Biochemist: The target is the RNase H type-1 domain of the Mason-Pfizer monkey virus Gag-Pro-Pol polyprotein.

Target sequence: LNNALLVFTDGSSTGMAAYTLTDTTIKFQTNLNSAQLVELQALIAVLSAFPNQPLNIYTDSAYLAHSIPLLETVAQIKHISETAKLFLQCQQLIYNRSIPFYIGHVRAHSGLPGPIAQGNQRADLATKIVAS

Starting minibinder: QTPAERRRKSAKEYDEMNEFLMIGLEQLLRQLRVALANNSSKKERKRIRAAMRKARRAMADAARLHREAMDGL

Here is the predicted structure of the unmutated complex.
């Protein structure tokens, strides 16, 4: 998207979620156990923090890049598992937006130069730093 | 929480991720059937089919991650 805020999300299997804006990283601990759901929690945080801004969101999770667009296409999926609650929360945030967003897949270890590859590296590193 | 407990919990999370995607695929299939019955545009049908392909790719990835988590036990 043109004139959109560039955001990179990441999550670690230890439960640390992060998202990175140009020069700022926000990180927080979750109680989730899969890196993909931890990163979904980071995505939820981004959508909650910037509900009225166009967003270009990049993830190195093929799962998220492929599954999140599904939420734009299907009706509310009603299910009671804890995982389903996260997807429903994300879906509700998406449905409540009047401003578009984009989510794309980026390979974390491509070695390619550029702000997209560097932004993903910052988010990825933030999820791996253990708070002392 | 032991590493084995974390692996078991992540495996359960991956199973639930796949279940969610299966429900989503069923909805997409119903949408495709309605689109065909209503003679909806070729563009709309392609969009629905593309979403189904992405959902299947995500399911394959979650199944692989589940196996990797179980192999660590």
């Amino acid at each position: 998207l043109n004139n959109a805020l560039l955001v990179f999300t990441d999550g670690s299997s230890t439960g640390m979620a992060a998202y990175t804006l140009t020069d700022t990283t926000i990180k927080f601990q979750t109680n989730l156990n899969s890196a993909q759901l931890v990163e979904l929690q980071a995505l939820i945080a981004v959508l909650s923090a910037f509900p009225n801004q166009p967003l270009n969101i990049y993830t190195d999770s093929a799962y998220l890049a492929h599954s999140i667009p599904l939420l734009e296409t299907v009706a509310q999926i009603k299910h009671i598992s804890e995982t389903a609650k996260l997807f429903l929360q994300c879906q509700q945030l998406i449905y409540n937006r009047s401003i578009p967003f984009y989510i794309g897949h980026v390979r974390a270890h491509s070695g390619l130069p550029g702000p997209i590859a560097q932004g993903n590296q910052r988010a990825d590193l933030a999820t791996k730093i253990v708070a002392s | 929480q032991t590493p084995a407990e974390r692996r078991r919990k992540s495996a359960k999370e991956y199973d639930e991720m796949n279940e969610f995607l299966m429900i989503g695929l069923e909805q997409l299939l119903r949408q495709l059937r309605v689109a065909l019955a209503n003679n909806s545009s070729k563009k709309e049908r392609k969009r629905i089919r593309a979403a189904m392909r992405k959902a299947r790719r995500a399911m394959a990835d979650a199944a692989r991650l589940h196996r990797e988590a179980m192999d660590g036990l």

Structural biologist: All the structures and binding outcomes here are computed predictions, and none has been measured.

Biochemist: In the first round, does E13M/I23Y enhance binding to the target?

Structural biologist: No, it greatly reduces predicted binding. In the starting binder, E13 hydrogen-bonds to the target's loop residues N33 and S34, and I23 rests against target I77. Methionine cannot replace those bonds, but the variant has no reliable docked model, so neither change can be singled out. The start remains the incumbent.

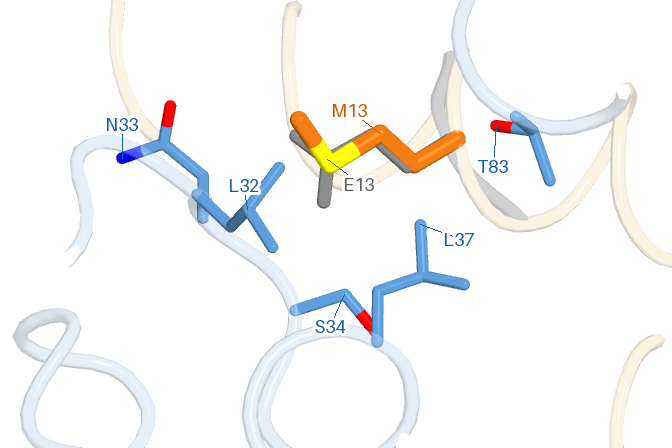
E13M, with the old side chain in gray, the new one in orange, and target residues including N33, S34 and L37 in blue. In every panel, a dashed line is a polar contact in that particular model; the discussion ignores those that don't recur across predictions.

Biochemist: Is R6I/E13T a stronger binder than the incumbent, or a weaker one?

Structural biologist: A weaker one, as modelled. The binder's R6 hydrogen-bonds to the target's S13 backbone and N33, whereas isoleucine finds no stable partner. Threonine at 13 still touches target L37 but loses the bonds to N33 and S34. Losing polar contacts at both positions may explain the drop.

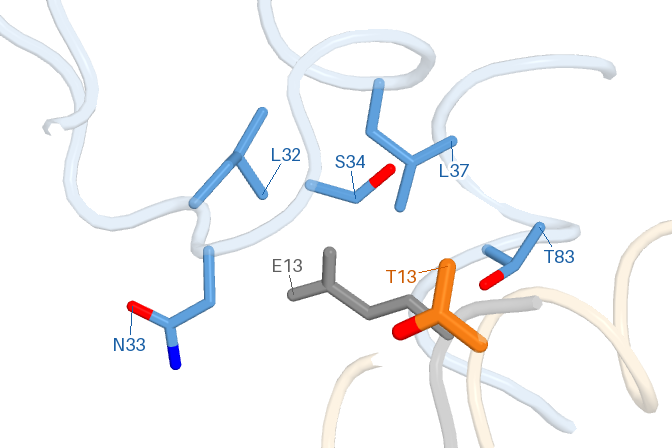
E13T beside target N33, S34 and L37.

Biochemist: Is binding gained or reduced with E13Q/L21N?

Structural biologist: Reduced, in the prediction. Glutamine keeps the bonds to the backbone of target N33 and S34 but not to their side chains. Asparagine at 21 adds hydrogen bonds to target Y63 and S67, which may not repay the cost of pulling a polar group out of water.

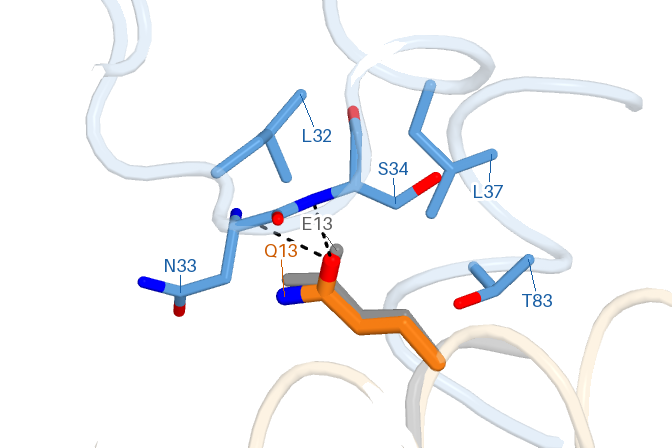
E13Q with target N33, S34 and L37.

Biochemist: Characterise the effect of R6E/E13T/Q27K on binding.

Structural biologist: Favourable: predicted binding improves greatly, making this the incumbent. The binder shifts on the target. Its E6 hydrogen-bonds to target S13, and T13 to S34, both giving up N33. At 27, lysine bonds to the backbone of target Q76, where glutamine bonded to that of A75. Since E13T also appears in a losing variant, the combination and the new placement probably matter more than threonine alone.

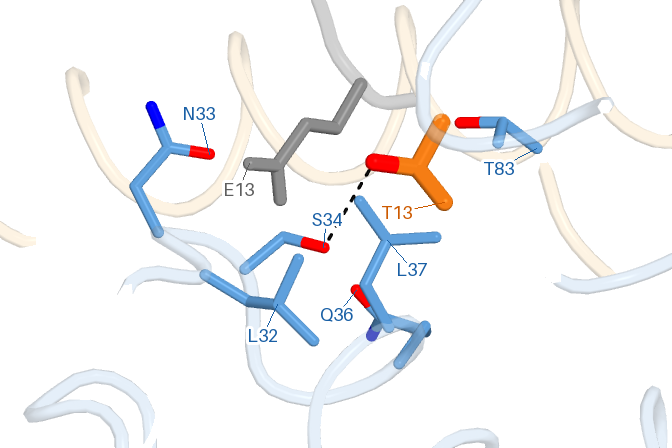
E13T among target N33, S34, Q36 and L37.

Biochemist: Does I23V/L28R enhance binding?

Structural biologist: Yes, it is predicted to, and both changes carry forward. The smaller valine preserves the contact with target I77. Arginine only grazes target T73 and A75, where leucine lay against T73. Those contacts hardly explain a gain, but a new salt bridge between binder K54, on the second helix, and target E72 may contribute.

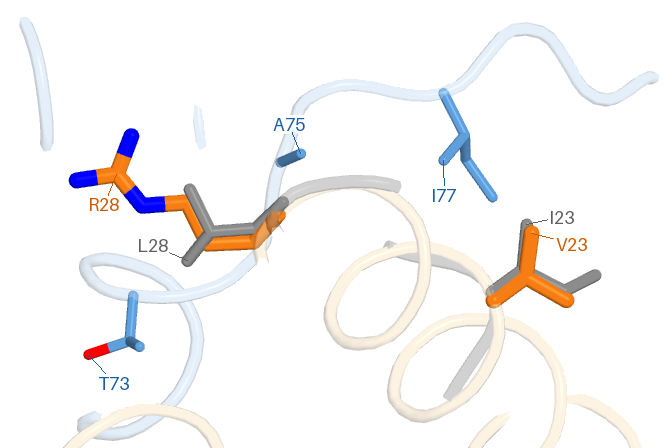
L28R and I23V near target T73, A75 and I77.

Biochemist: Which better describes K9Q/N18H, a stronger binder or a weaker one?

Structural biologist: Neither; it is expected to bind about equally, so the incumbent stays. Glutamine keeps lysine's contact with target N33, adds a hydrogen bond there and reaches S34, without evident benefit. Binder position 18 only brushes target Y63 with either side chain.

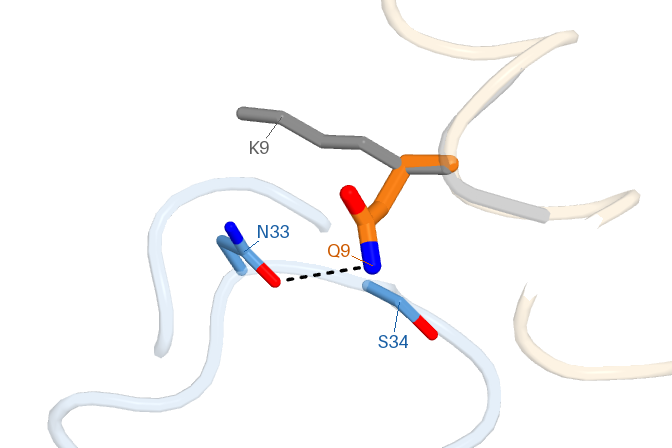
K9Q beside target N33 and S34.

Biochemist: Is binding gained or reduced with L25I/K27G/L65T?

Structural biologist: Sharply reduced, by the computation. Isoleucine at 25 largely lets go of target T73 and V74. Glycine at 27 loses the bond to the target's Q76 backbone and most of the contact with A75. Threonine at 65 still meets target Y63 and H66 but not S67. Every change thins the interface, and glycine may also loosen the helix.

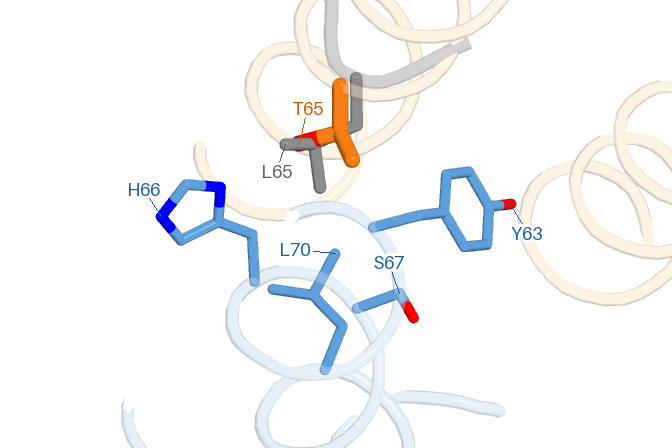
L65T facing target Y63, H66, S67 and L70.

Biochemist: How would you characterise the effect of F20I/G24M?

Structural biologist: Unfavourable: modelled binding suffers. Binder F20 sits in a hydrophobic patch formed by target L71, V74, I77, A84, F87 and L88, while isoleucine reaches only T83, A84 and F87. Methionine at 24 keeps glycine's backbone hydrogen bond with target A75 and adds contact with V74, I77 and Q91, apparently without compensating.

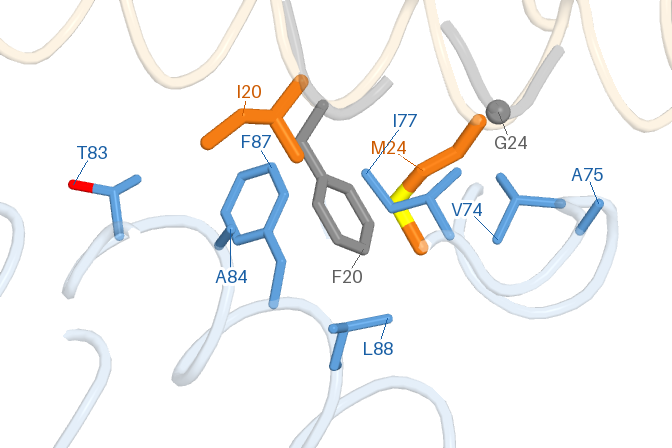
F20I and G24M with target V74, A75, I77, A84 and F87.

Biochemist: Does L21K/Q31W enhance binding?

Structural biologist: No, it reduces predicted binding. Lysine at 21 gives up leucine's contact with target F87 and hydrogen-bonds to Y63 and S67. Tryptophan at 31 makes no lasting contact, where glutamine just skimmed target A75. Together with L21N, this suggests that position 21 prefers a nonpolar residue, though neither change comes alone.

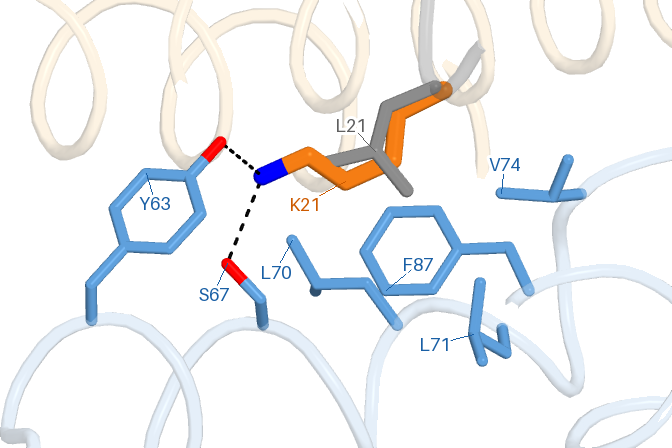
L21K among target Y63, S67, V74 and F87.

Biochemist: Is K9L/G24M stronger than the incumbent, or weaker?

Structural biologist: Much weaker, in the model. Leucine at 9 touches target N33 as lysine did. Methionine at 24 now meets target L71 and loses the backbone bond with A75, while the salt bridge to target E72 disappears. Both variants with G24M lose, so glycine may help the helix sit close to that target loop.

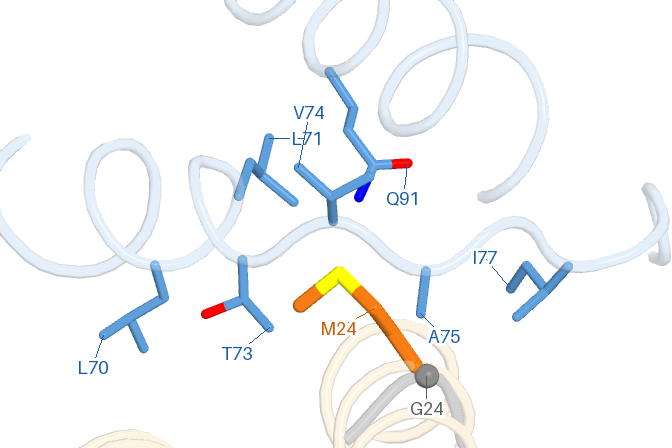
G24M near target L71, V74, A75 and I77.

Biochemist: Is binding gained or reduced with K9L/T13H/H66V?

Structural biologist: Neither; it's predicted to be about unchanged, and the incumbent holds. Histidine at 13 preserves threonine's bond to target S34 and contact with L37. Leucine at 9 eases away from target N33, and binder position 66 stays at the fringe of target Y63. K9L being tolerated here points to G24M as the likelier problem in the previous round.

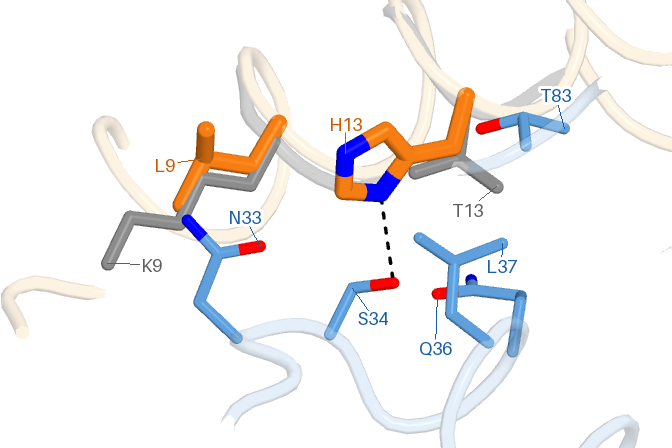
T13H and K9L beside target N33, S34 and L37.

Biochemist: Characterise the effect of E6Y/E16S/R28F.

Structural biologist: Unfavourable: computed binding suffers. Positions 6 and 28, both marginal in the incumbent, gain contact: tyrosine lies against target S13 and bonds to Q36, and phenylalanine meets T73. But serine at 16 loses glutamate's hydrogen bond to target T83, a plausible cost of the shorter side chain.

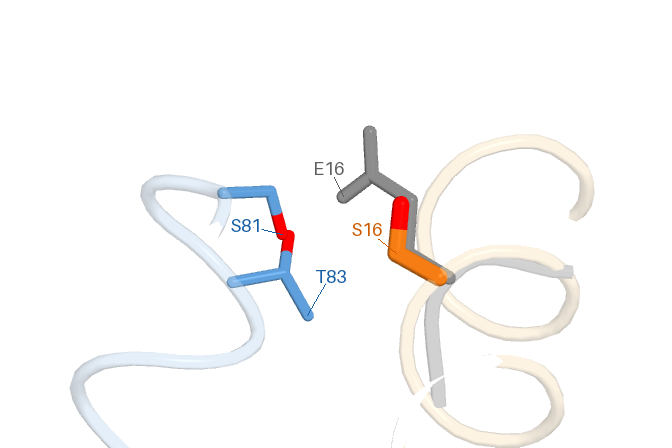
E16S next to target S81 and T83.

Biochemist: Does M17L/N18F/L25Y enhance binding?

Structural biologist: No, binding is expected to fall. Leucine at 17 loses methionine's contact with target Q36, and position 18 still scarcely reaches target Y63. Tyrosine at 25 adds hydrogen bonds to target T73 and the backbone of L70 and V74. However, binder T13 loses its bond to target S34 and binder K54 its salt bridge, so local gains may be outweighed elsewhere.

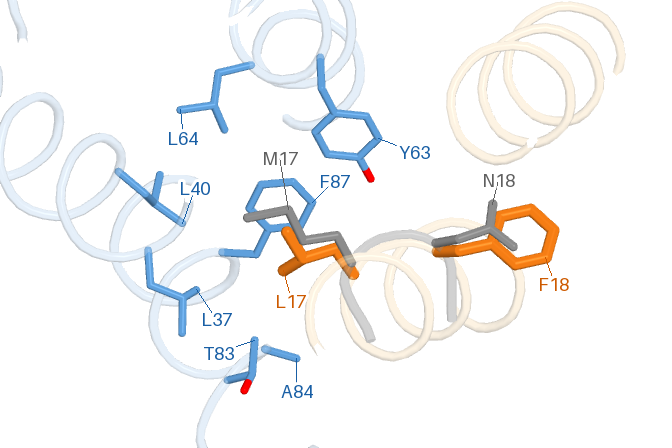
M17L and N18F with target L37, Y63, T83 and F87.

Biochemist: Which describes Y14I/A62R, a stronger binder or a weaker one?

Structural biologist: A far weaker one, by prediction. Binder Y14 spans target Q36 and Y63, while isoleucine retains only Y63. Arginine at 62 hydrogen-bonds to target Y63 and S67, where alanine merely grazed L70. The bond from binder S10 to target Q36 goes, as does the salt bridge to E72. Either the lost ring or the added bulk could be responsible.

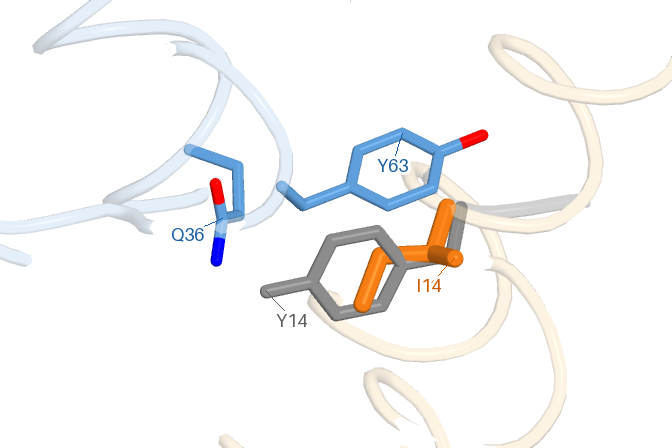
Y14I beside target Q36 and Y63.

Biochemist: Is binding gained or reduced with K9I/M17A?

Structural biologist: Gained slightly, as modelled, and this becomes the incumbent. Isoleucine at 9 touches target S34 as well as N33. Alanine at 17 keeps target Y63 and F87 but gives up Q36 and T83. Binder Q1 also gains bonds to the backbone of target S13 and N33. A smaller residue may let the helix settle, but the two changes cannot be separated.

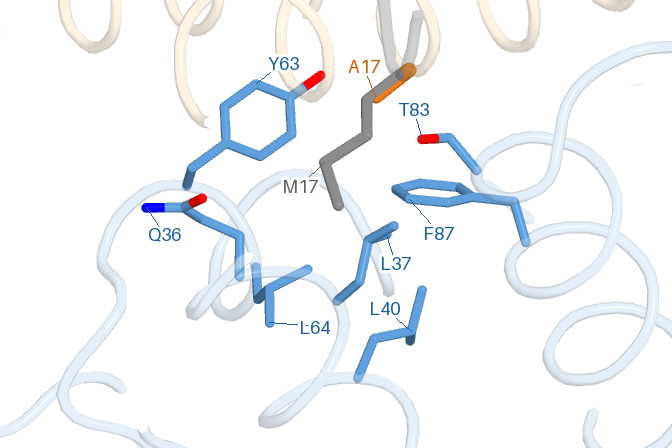
M17A among target Q36, Y63, T83 and F87.

Biochemist: How would you characterise A17W/F20W?

Structural biologist: Unfavourable: predicted binding suffers. Tryptophan at 17 extends beyond alanine's partners to target Q36, L37, L40, L64 and T83. At 20 it keeps phenylalanine's partners and adds target V74 and Q91. The broader contacts do not explain the loss, though such large rings may crowd the interface.

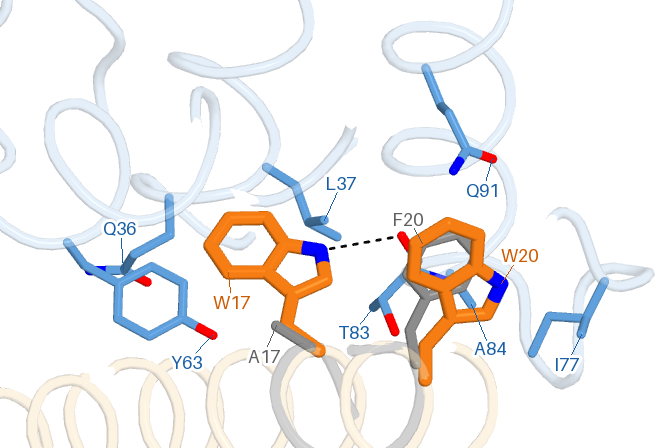
F20W and A17W with target Q36, L37, Y63, I77 and Q91.

Biochemist: Does E6L/F20L/H66W enhance binding?

Structural biologist: No, computed binding is essentially unaltered, so the incumbent stays. Leucine at 6 loses the bond to target S13, and binder position 66 remains barely within reach of target Y63. Leucine at 20 keeps target I77, A84, F87 and L88, trading L71 for H79, so an aromatic ring seems dispensable there.

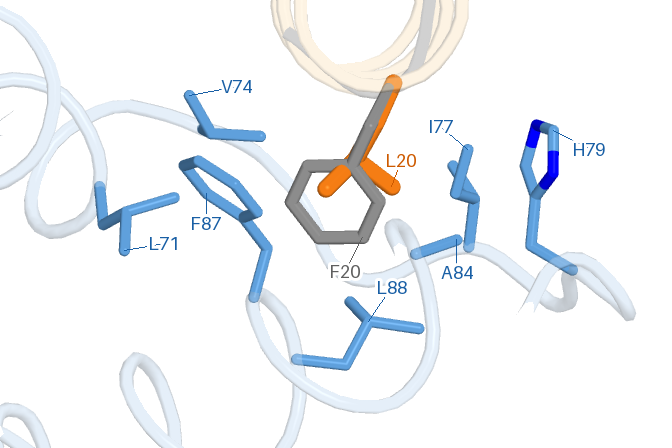
F20L among target L71, I77, H79, A84, F87 and L88.

Biochemist: Which design is best overall?

Structural biologist: The one carrying R6E/K9I/E13T/M17A/I23V/Q27K/L28R. It is predicted to bind far better than the start, with a confidently modelled interface.

Final sequence: QTPAEERRISAKTYDEANEFLMVGLEKRLRQLRVALANNSSKKERKRIRAAMRKARRAMADAARLHREAMDGL

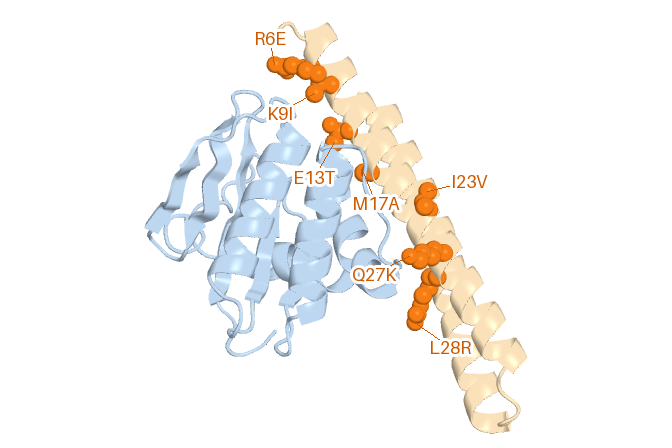
The final complex, with the target pale blue, the binder pale orange, and side chains that differ from the start as orange spheres.

Biochemist: What does this target want from a binder?

Structural biologist: The predictions favour a first helix with a hydrophobic centre and polar contacts on either side, though each preference is inferred from grouped changes. At the centre, binder position 20 suits phenylalanine or leucine against target I77, A84, F87 and L88. Alanine suffices at 17, and leucine at 21 covers target F87.

On one side, the favoured binder has threonine or histidine at 13 bonding to target S34, serine at 10 and tyrosine at 14 engaging target Q36, and glutamate at 16 bonding to target T83. On the other, its V23, G24, L25 and K27 follow the target from T73 to I77, with glycine allowing a close backbone approach. The second helix supplies K54 for target E72 and L65 for target Y63, H66 and S67. Binder positions 9 and 66 appear permissive.

The predictions argue against methionine at 24, polar residues at 21, paired tryptophans at 17 and 20, and trimming the side chains at 14, 16, 27 or 65. Extra hydrogen bonds or broader contact often accompany weaker predicted binding, so judge each change by what the whole interface keeps.